User: The target is a head-tail connector protein from Burkholderia: MRDERAGIVIDLTRAKLQCRVDGDEEDALIEGYIGAARIGVEKYLKRKLYDTPEALAAADDPSGLVVDDAHEHAMLLLIGEWYAHRESSGPATGELPHAVTWLISSDRFYTV
The starting binder is a nanobody: EVQLVESGGGLVQAGGSLRLSCVASGITSDDSPMAWYRQPPGNERDWVATIYDDTFGDADSVKGRFTVSRDNAKNTLYLQMNSLEPEDTATYYCWDHDNMIWGQGTLVTVSS

Predicted complex (target, then binder):
């Protein structure tokens, strides 16, 4: 099922600044990381993020959140981490960076 | 250790179809977002599509032509590619979000 939400929280310009990228050659790579970062934050929170209070109200989602600066900074940190290690094939931990969890753990829902 | 192995690439005529597979081995998570990327010859790696749970998002360059699906019982991610064009020629890579690893890639060549 295709996700039709307009949900690019981090625009390409901000992501490229985070990665210190000047050219356009990696735009499509970084677009993938932008989408993955939103998913990563939502997965950690167990909650969907909405761009505006109006979007949240229309969705009628009792666990939803409007994206805030901490969520955006967490997304940028993820994008930067993946970009920095884009050529690596070494072992992975499967855990979010500590800086990310520090920013957003207070918004987390825990499953029962 | 987790490993991703892509397969199903080959030579195909424009307008044709191929189905790629990505098999994950080792200790994996069935709720990790997974993605397909591609690297055209002489170019950077481009995002193609990401799947999480039962939904996926795709890049505009492939919208409507490619479908991502996942069989968790087999630890396998699929990319169904239809209406192939010469511009789809690339090495296709699988990426696992939680483990932050890439597969080795499978070459798809679309001839006119």
């Amino acid at each position: 099922m295709r996700d039709e939400r307009a949900g690019i929280v981090i625009d390409l310009t901000r992501a490229k600044l985070q990665c210190r990228v000047d050219g356009d050659e990696e735009d499509a790579l970084i677009e993938g990381y932008i989408g993955a970062a939103r998913i990563g934050v939502e997965k950690y929170l167990k909650r969907k993020l909405y761009d505006t209070p109006e979007a949240l109200a229309a969705a009628d989602d009792p666990s939803g959140l409007v994206v805030d600066d901490a969520h955006e900074h967490a997304m940028l940190l993820l994008i930067g981490e993946w970009y920095a290690h884009r050529e690596s094939s070494g072992p992975a931990t499967g855990e979010l960076p500590h800086a990310v969890t520090w920013l957003i753990s207070s918004d987390r829902f825990y499953t029962v | 250790e987790v490993q991703l192995v892509e397969s199903g690439g080959g030579l195909v005529q424009a307008g044709g179809s191929l189905r790629l597979s990505c098999v994950a081995s080792g200790i994996t998570s069935d709720d990790s977002p997974m993605a397909w990327y591609r690297q055209p010859p002489g170019n950077e790696r481009d995002w193609v599509a990401t799947i999480y749970d039962d939904t996926f998002g795709d890049a505009d360059s492939v919208k409507g032509r490619f479908t991502v699906s996942r069989d968790n019982a087999k630890n396998t991610l699929y990319l169904q590619m239809n209406s192939l064009e010469p511009e789809d020629t690339a090495t296709y890579y699988c990426w696992d979000h939680d483990n932050m690893i890439w597969g080795q890639g499978t070459l798809v060549t679309v001839s006119s």
Where do they meet?

Reply: The site spans the target's N-terminus, the helical stretch from Ala28 to Lys43, and Trp82 with the loop beyond it. The nanobody, numbered sequentially, uses all three CDRs and part of its framework. All structures and binding outcomes here are computed from modeled complexes, not measured.

User: What does Asn99→Leu do in the binder's CDR3?

Reply: Computed binding goes down. Asn99 only grazes target Ala92, and the leucine variant has no reliable pose. So faint a contact does not explain the loss.

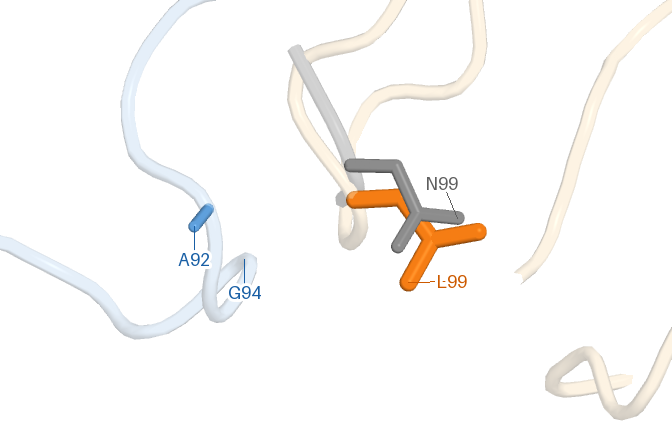
Asn99→Leu near target Ala92 and Gly94, with the old side chain gray, the new one orange and target residues blue. Dashes in these pictures mark polar contacts in a single prediction; the text goes by what most predictions agree on, which may be fewer bonds.

User: And Asn99→Gly + Ile101→Val?

Reply: The predicted effect is negative. Both original CDR3 residues brush target Ala92, and Ile101 also reaches Gly90. Shrinking them may loosen the loop, but the resulting pose is too uncertain to tell.

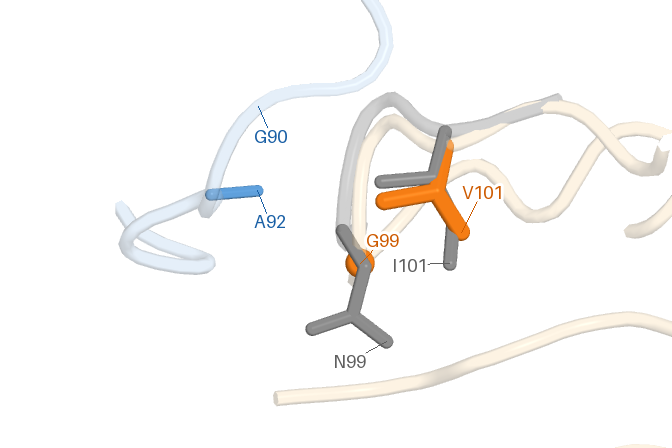
Asn99→Gly + Ile101→Val, overlaid on the earlier pose near target Gly90 and Ala92.

User: What about Asp31→Gln + Pro33→Ala + Thr50→Ser?

Reply: This is a predicted loss, with no dependable pose. In CDR1, Asp31 forms a salt bridge with target Lys43, and Pro33 rests against Ile39 and Lys43. Thr50 in CDR2 skims Ile39. Removing both charge and nonpolar surface plausibly hurts, though the substitutions cannot be separated.

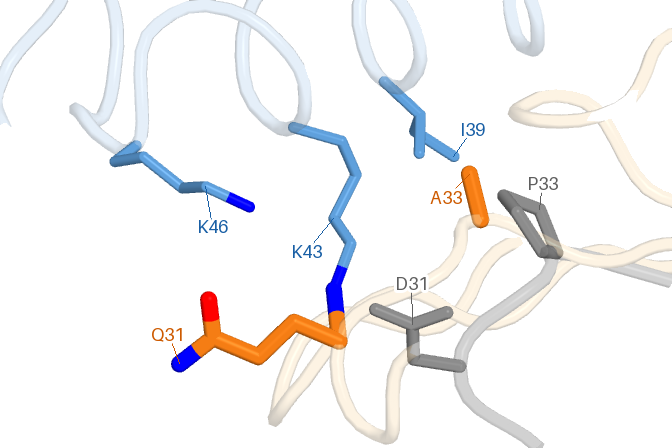
Asp31→Gln and Pro33→Ala near target Ile39, Lys43 and Lys46.

User: How does Trp95→Met fare in CDR3?

Reply: Computed binding goes up, making this the best design so far. Tryptophan lies against target Ala36 and Trp82, whereas methionine hardly reaches Trp82. Elsewhere, binder Tyr37 and His97 gain contact with target Tyr33, and binder Arg45 hydrogen-bonds to the backbone of target Arg86, while CDR2 loses backbone bonds to target Met1. The slimmer side chain may let the binder settle differently.

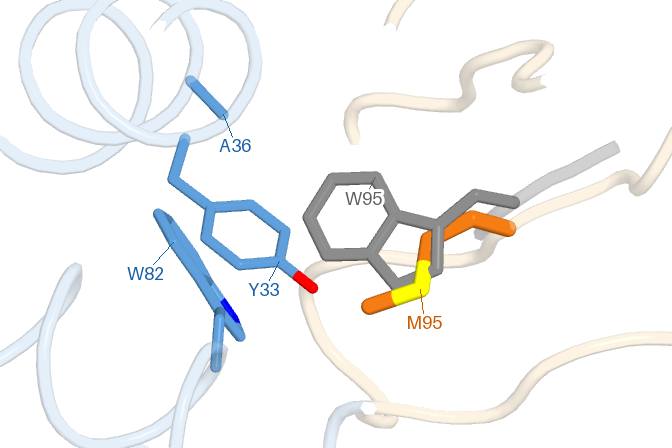
Trp95→Met near target Tyr33, Ala36 and Trp82.

User: From there, what about Met95→Trp + Met100→Glu?

Reply: The prediction is a large loss, without a credible pose. Met100 in CDR3 sits against target Glu81 and Trp82, so glutamate would put like charges together. That may matter, but position 95 changes too.

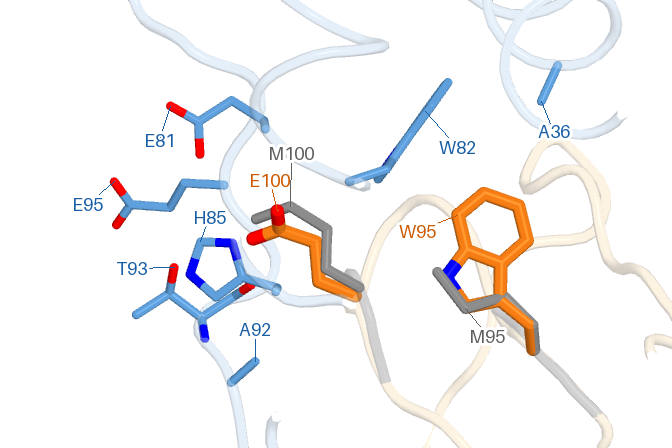
Met95→Trp + Met100→Glu, overlaid on the earlier pose near target Ala36, Glu81, Trp82 and His85.

User: And Met95→Trp + His97→Pro + Asn99→Thr?

Reply: Computed binding is about level, so the Met95 design stays. Trp95 contacts target Tyr33, Ala36 and Trp82. Proline gives up histidine's contacts with Tyr33 and Ala36 but keeps its packing and backbone hydrogen bond with Trp82. Thr99 leans on target Ala92, while binder Tyr37 loses target Gly32 and Tyr33. These changes appear to offset one another.

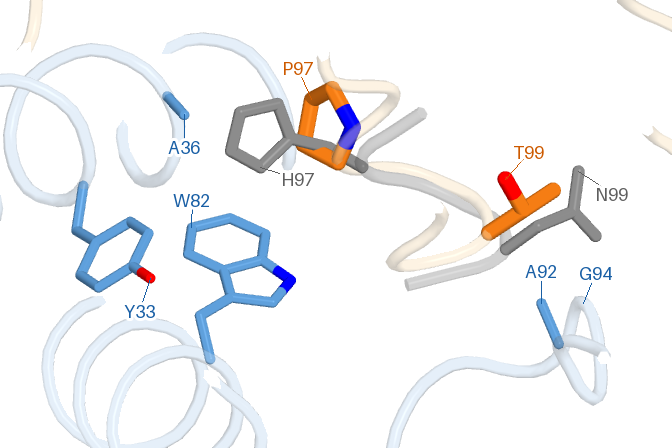
His97→Pro and Asn99→Thr near target Tyr33, Ala36, Trp82 and Ala92.

User: What happens with Tyr52→Lys + Asp98→Tyr?

Reply: The variant is far inferior by the score and has no trustworthy pose. Tyr52 in CDR2 covers target Ile39 and Lys43, and Asp98 in CDR3 forms a salt bridge with that lysine. Removing its acidic partner while adding a positive charge nearby is likely unfavorable.

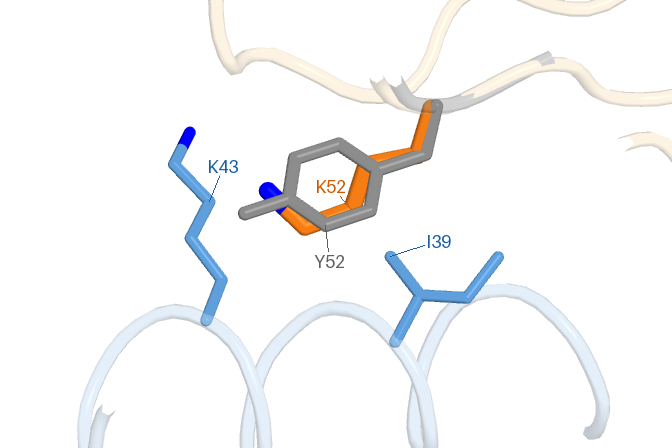
Tyr52→Lys, overlaid on the earlier pose near target Ile39 and Lys43.

User: And Tyr52→Asn + Asn99→His?

Reply: Computed binding drops sharply, leaving the pose unresolved. Asparagine lacks the broad ring that Tyr52 lays over target Ile39 and Lys43. That is a plausible cause, but replacing Asn99, which skirts target Ala92 through Gly94, could also contribute.

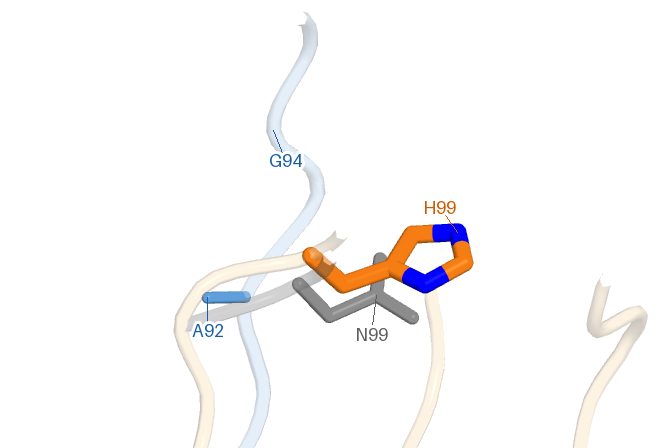
Asn99→His near target Ala92 and Gly94.

User: What does His97→Pro do alone?

Reply: A much weaker binder is expected, with no reliable pose. His97 packs against target Tyr33, Ala36 and Trp82. Proline was tolerated alongside Trp95 and Thr99, so with Met95 there may be too little bulk left to cover this patch.

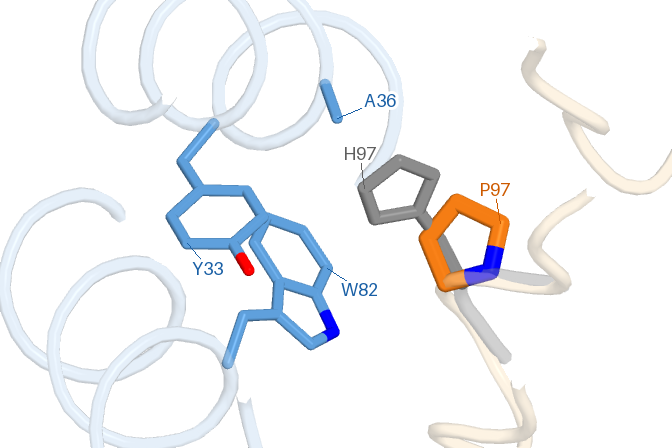
His97→Pro, overlaid on the earlier pose near target Tyr33, Ala36 and Trp82.

User: How about Ser32→Thr + Asn99→Ser?

Reply: The predicted effect is strongly negative, and the pose is uncertain. Ser32 in CDR1 just reaches target Lys43, and Asn99 only brushes the Ala92 loop. These contacts do not explain so large a drop.

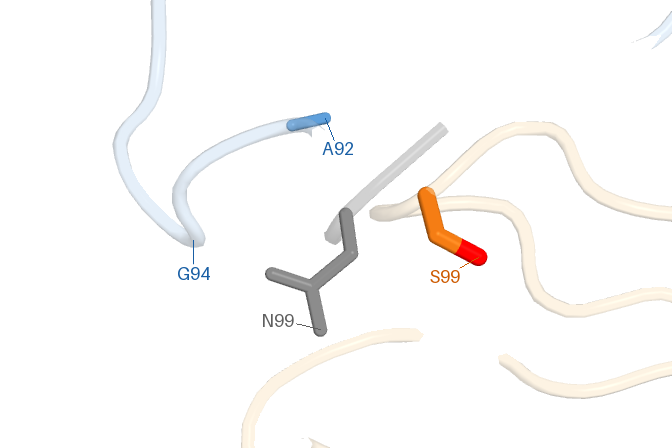
Asn99→Ser near target Ala92 and Gly94.

User: And Ser32→Asn + His97→Gly?

Reply: This is a large predicted loss, again without a dependable pose. Glycine removes the ring lying against target Tyr33, Ala36 and Trp82 and makes CDR3 more flexible. That could be costly, though replacing Ser32 beside target Lys43 may share the blame.

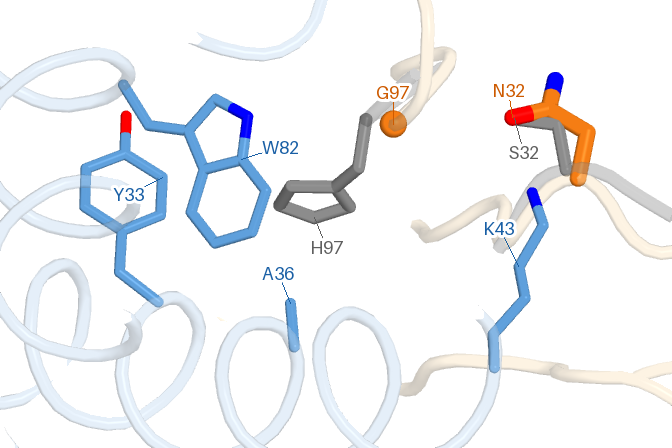
Ser32→Asn + His97→Gly, overlaid on the earlier pose near target Tyr33, Ala36, Lys43 and Trp82.

User: What about Met100→Glu by itself?

Reply: Computed binding goes far down, and no convincing pose emerges. In this design, the substitution alone is enough. It swaps nonpolar packing against target Glu81 and Trp82 for a charge that, unless compensated, probably repels Glu81.

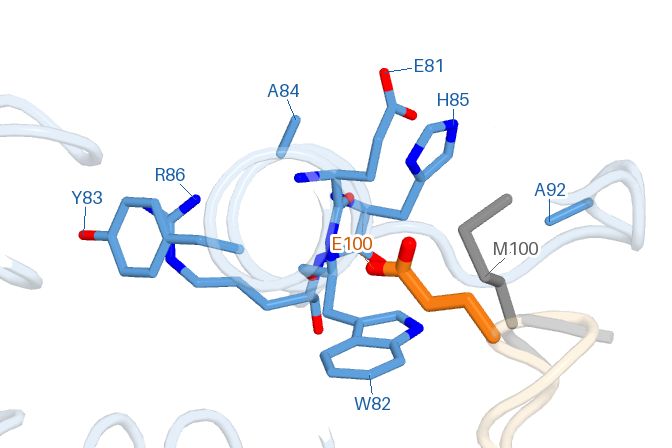
Met100→Glu, overlaid on the earlier pose near target Glu81, Trp82 and His85.

User: How does Gly57→His + Met95→Trp + His97→Pro fare?

Reply: It is superior by the score and becomes the best design so far. Trp95 covers target Tyr33, Ala36 and Trp82, while Pro97 retains the packing and backbone bond with Trp82. In CDR2, His57 lightly touches target Asp3, Gly35 and Ile39, where glycine had no steady contact. Binder Asp54 and Phe56 regain backbone bonds to target Met1, and binder Tyr37 trades packing on Gly32 and Tyr33 for a hydrogen bond to Leu29's backbone. The earlier Trp95 and Pro97 variant differs at both 57 and 99, so histidine cannot take sole credit.

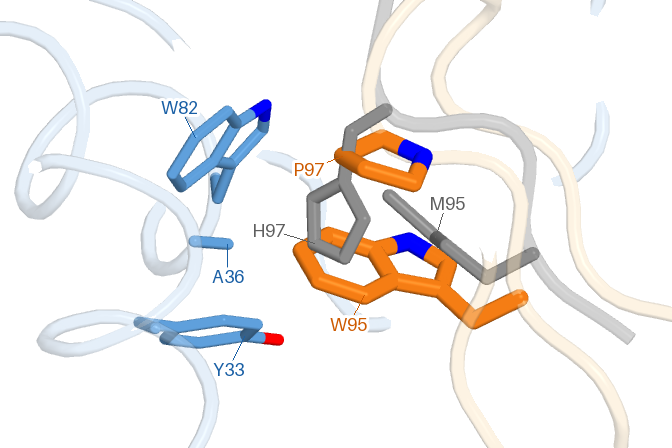
Met95→Trp and His97→Pro near target Tyr33, Ala36 and Trp82.

User: On that design, what does Asp31→Asn do?

Reply: Computed binding is essentially unchanged, and Asp31 stays. Either residue only grazes target Lys43, so the charge at 31 appears dispensable here.

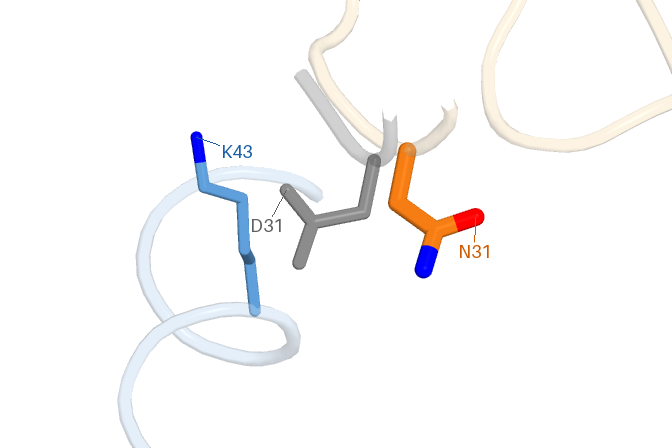
Asp31→Asn near target Lys43.

User: And Asn99→Val?

Reply: The variant is expected to be a weaker binder. Valine presses against target Ala92, whereas asparagine merely brushes Ala92 and Gly94. Closer contact does not help, perhaps because asparagine better suits the shape of CDR3.

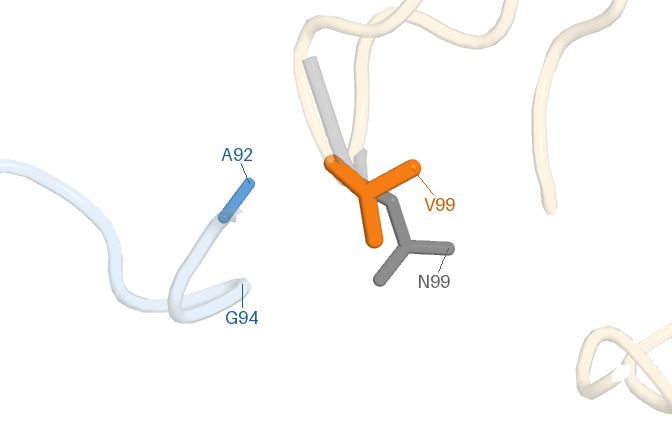
Asn99→Val near target Ala92 and Gly94.

User: What about Met34→Leu + Met100→Glu?

Reply: The pair gives a predicted gain and is now the best design so far. Position 34 in CDR1 has no steady target contact before or after. Glu100 keeps methionine's packing against target Glu81 and Trp82 and hydrogen-bonds to His85, despite the nearby like charge. Binder Arg45 gains a salt bridge with target Glu87, His57 settles against target Gly35, and Pro97 reaches target Ala36. Glutamate fared badly earlier, so Leu34, His57 or Pro97 may help position it to offset the repulsion.

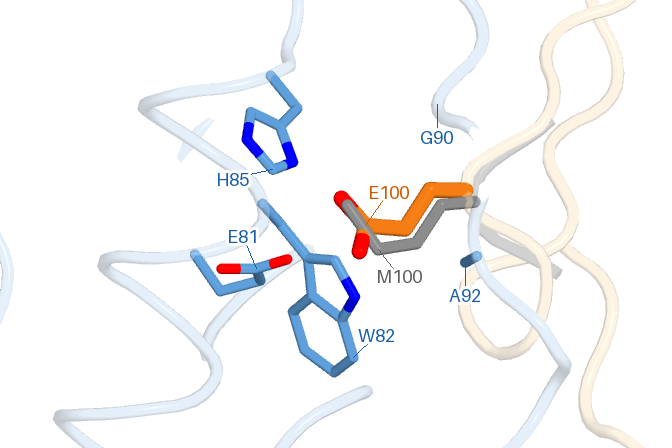
Met100→Glu near target Glu81, Trp82 and His85.

User: And Ser29→Ile + Asp30→Ser?

Reply: The predicted effect is neutral, so neither is kept. These CDR1 positions make no steady target contact in either form. Binder Asp31 gains a backbone hydrogen bond to target Lys43 and Glu100 packs against His85, but His57 loses Gly35.

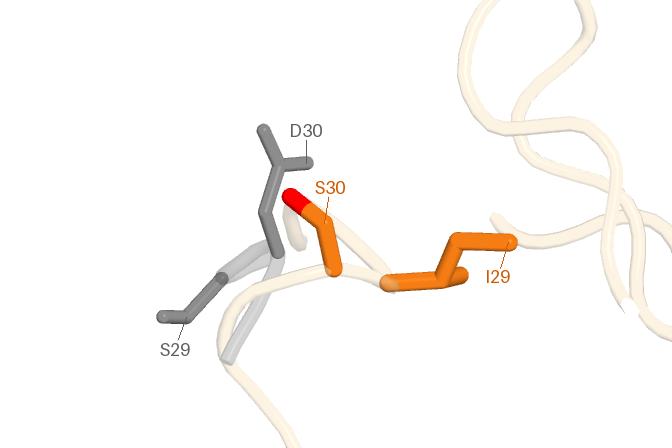
Ser29→Ile + Asp30→Ser, with the old binder overlaid on the new pose and no target residue close enough to draw.

User: What does Asp58→Gly + Asp98→Tyr do?

Reply: Computed binding falls steeply, with no credible pose. Asp58 in CDR2 forms a salt bridge with target Arg2, as Asp98 does with Lys43. Neither replacement can pair with a positive charge that way, which probably explains the loss, though their shares are unknown.

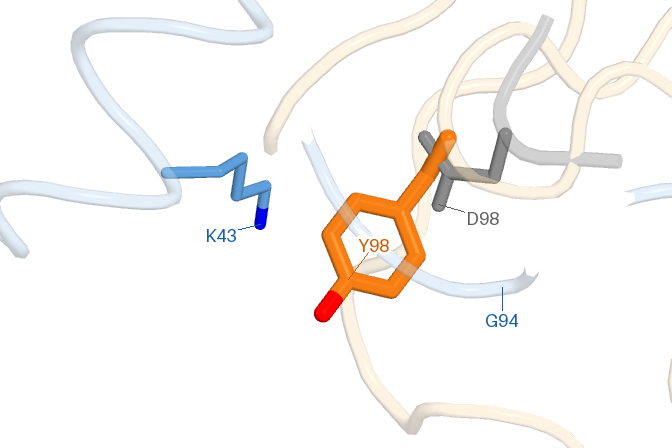
Asp98→Tyr near target Lys43 and Gly94.

User: Which design comes out best overall?

Reply: It carries Met34→Leu + Gly57→His + His97→Pro + Met100→Glu, with position 95 back to tryptophan. It is predicted to bind far better than the start, and its modeled interface is moderately confident.

Its sequence is: EVQLVESGGGLVQAGGSLRLSCVASGITSDDSPLAWYRQPPGNERDWVATIYDDTFHDADSVKGRFTVSRDNAKNTLYLQMNSLEPEDTATYYCWDPDNEIWGQGTLVTVSS

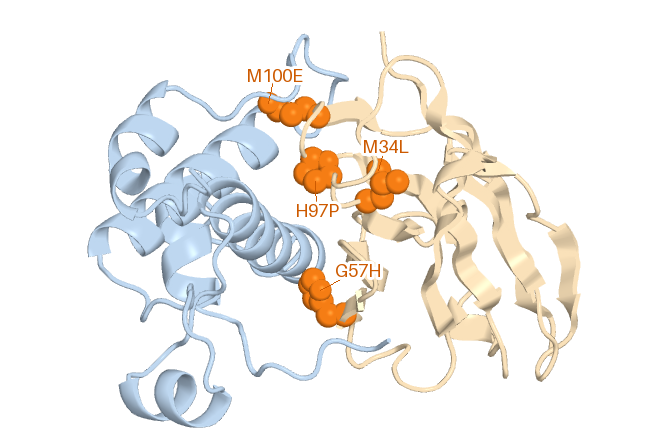
The whole final complex, with the target pale blue, the binder pale orange and side chains that differ from the start as orange spheres.

User: What does this target want from a binder?

Reply: The predictions favor covering target Tyr33, Ala36 and Trp82 with a ring at binder position 95 or 97, best achieved here by Trp95 with Pro97. They favor acidic residues at 58 and 98 facing target Arg2 and Lys43, and Pro33 and aromatic Tyr52 over Ile39, although these positions were only changed in combinations.

In the best model, CDR2 backbone bonds hold target Met1 and Asp3, and His57 rests on Gly35. Framework Tyr37 and Trp47 meet the helix around target Leu29, while Arg45 pairs with target Glu87.

Asparagine is the safest choice at 99, where Leu and Val each lower computed binding, whereas positions 29 to 31 tolerate some change. The predictions argue against removing the rings at both 95 and 97, or stripping the partners of target Arg2 and Lys43. Glu100 is favored only in the setting where it bonds to target His85, so it should not be placed beside Glu81 without that support.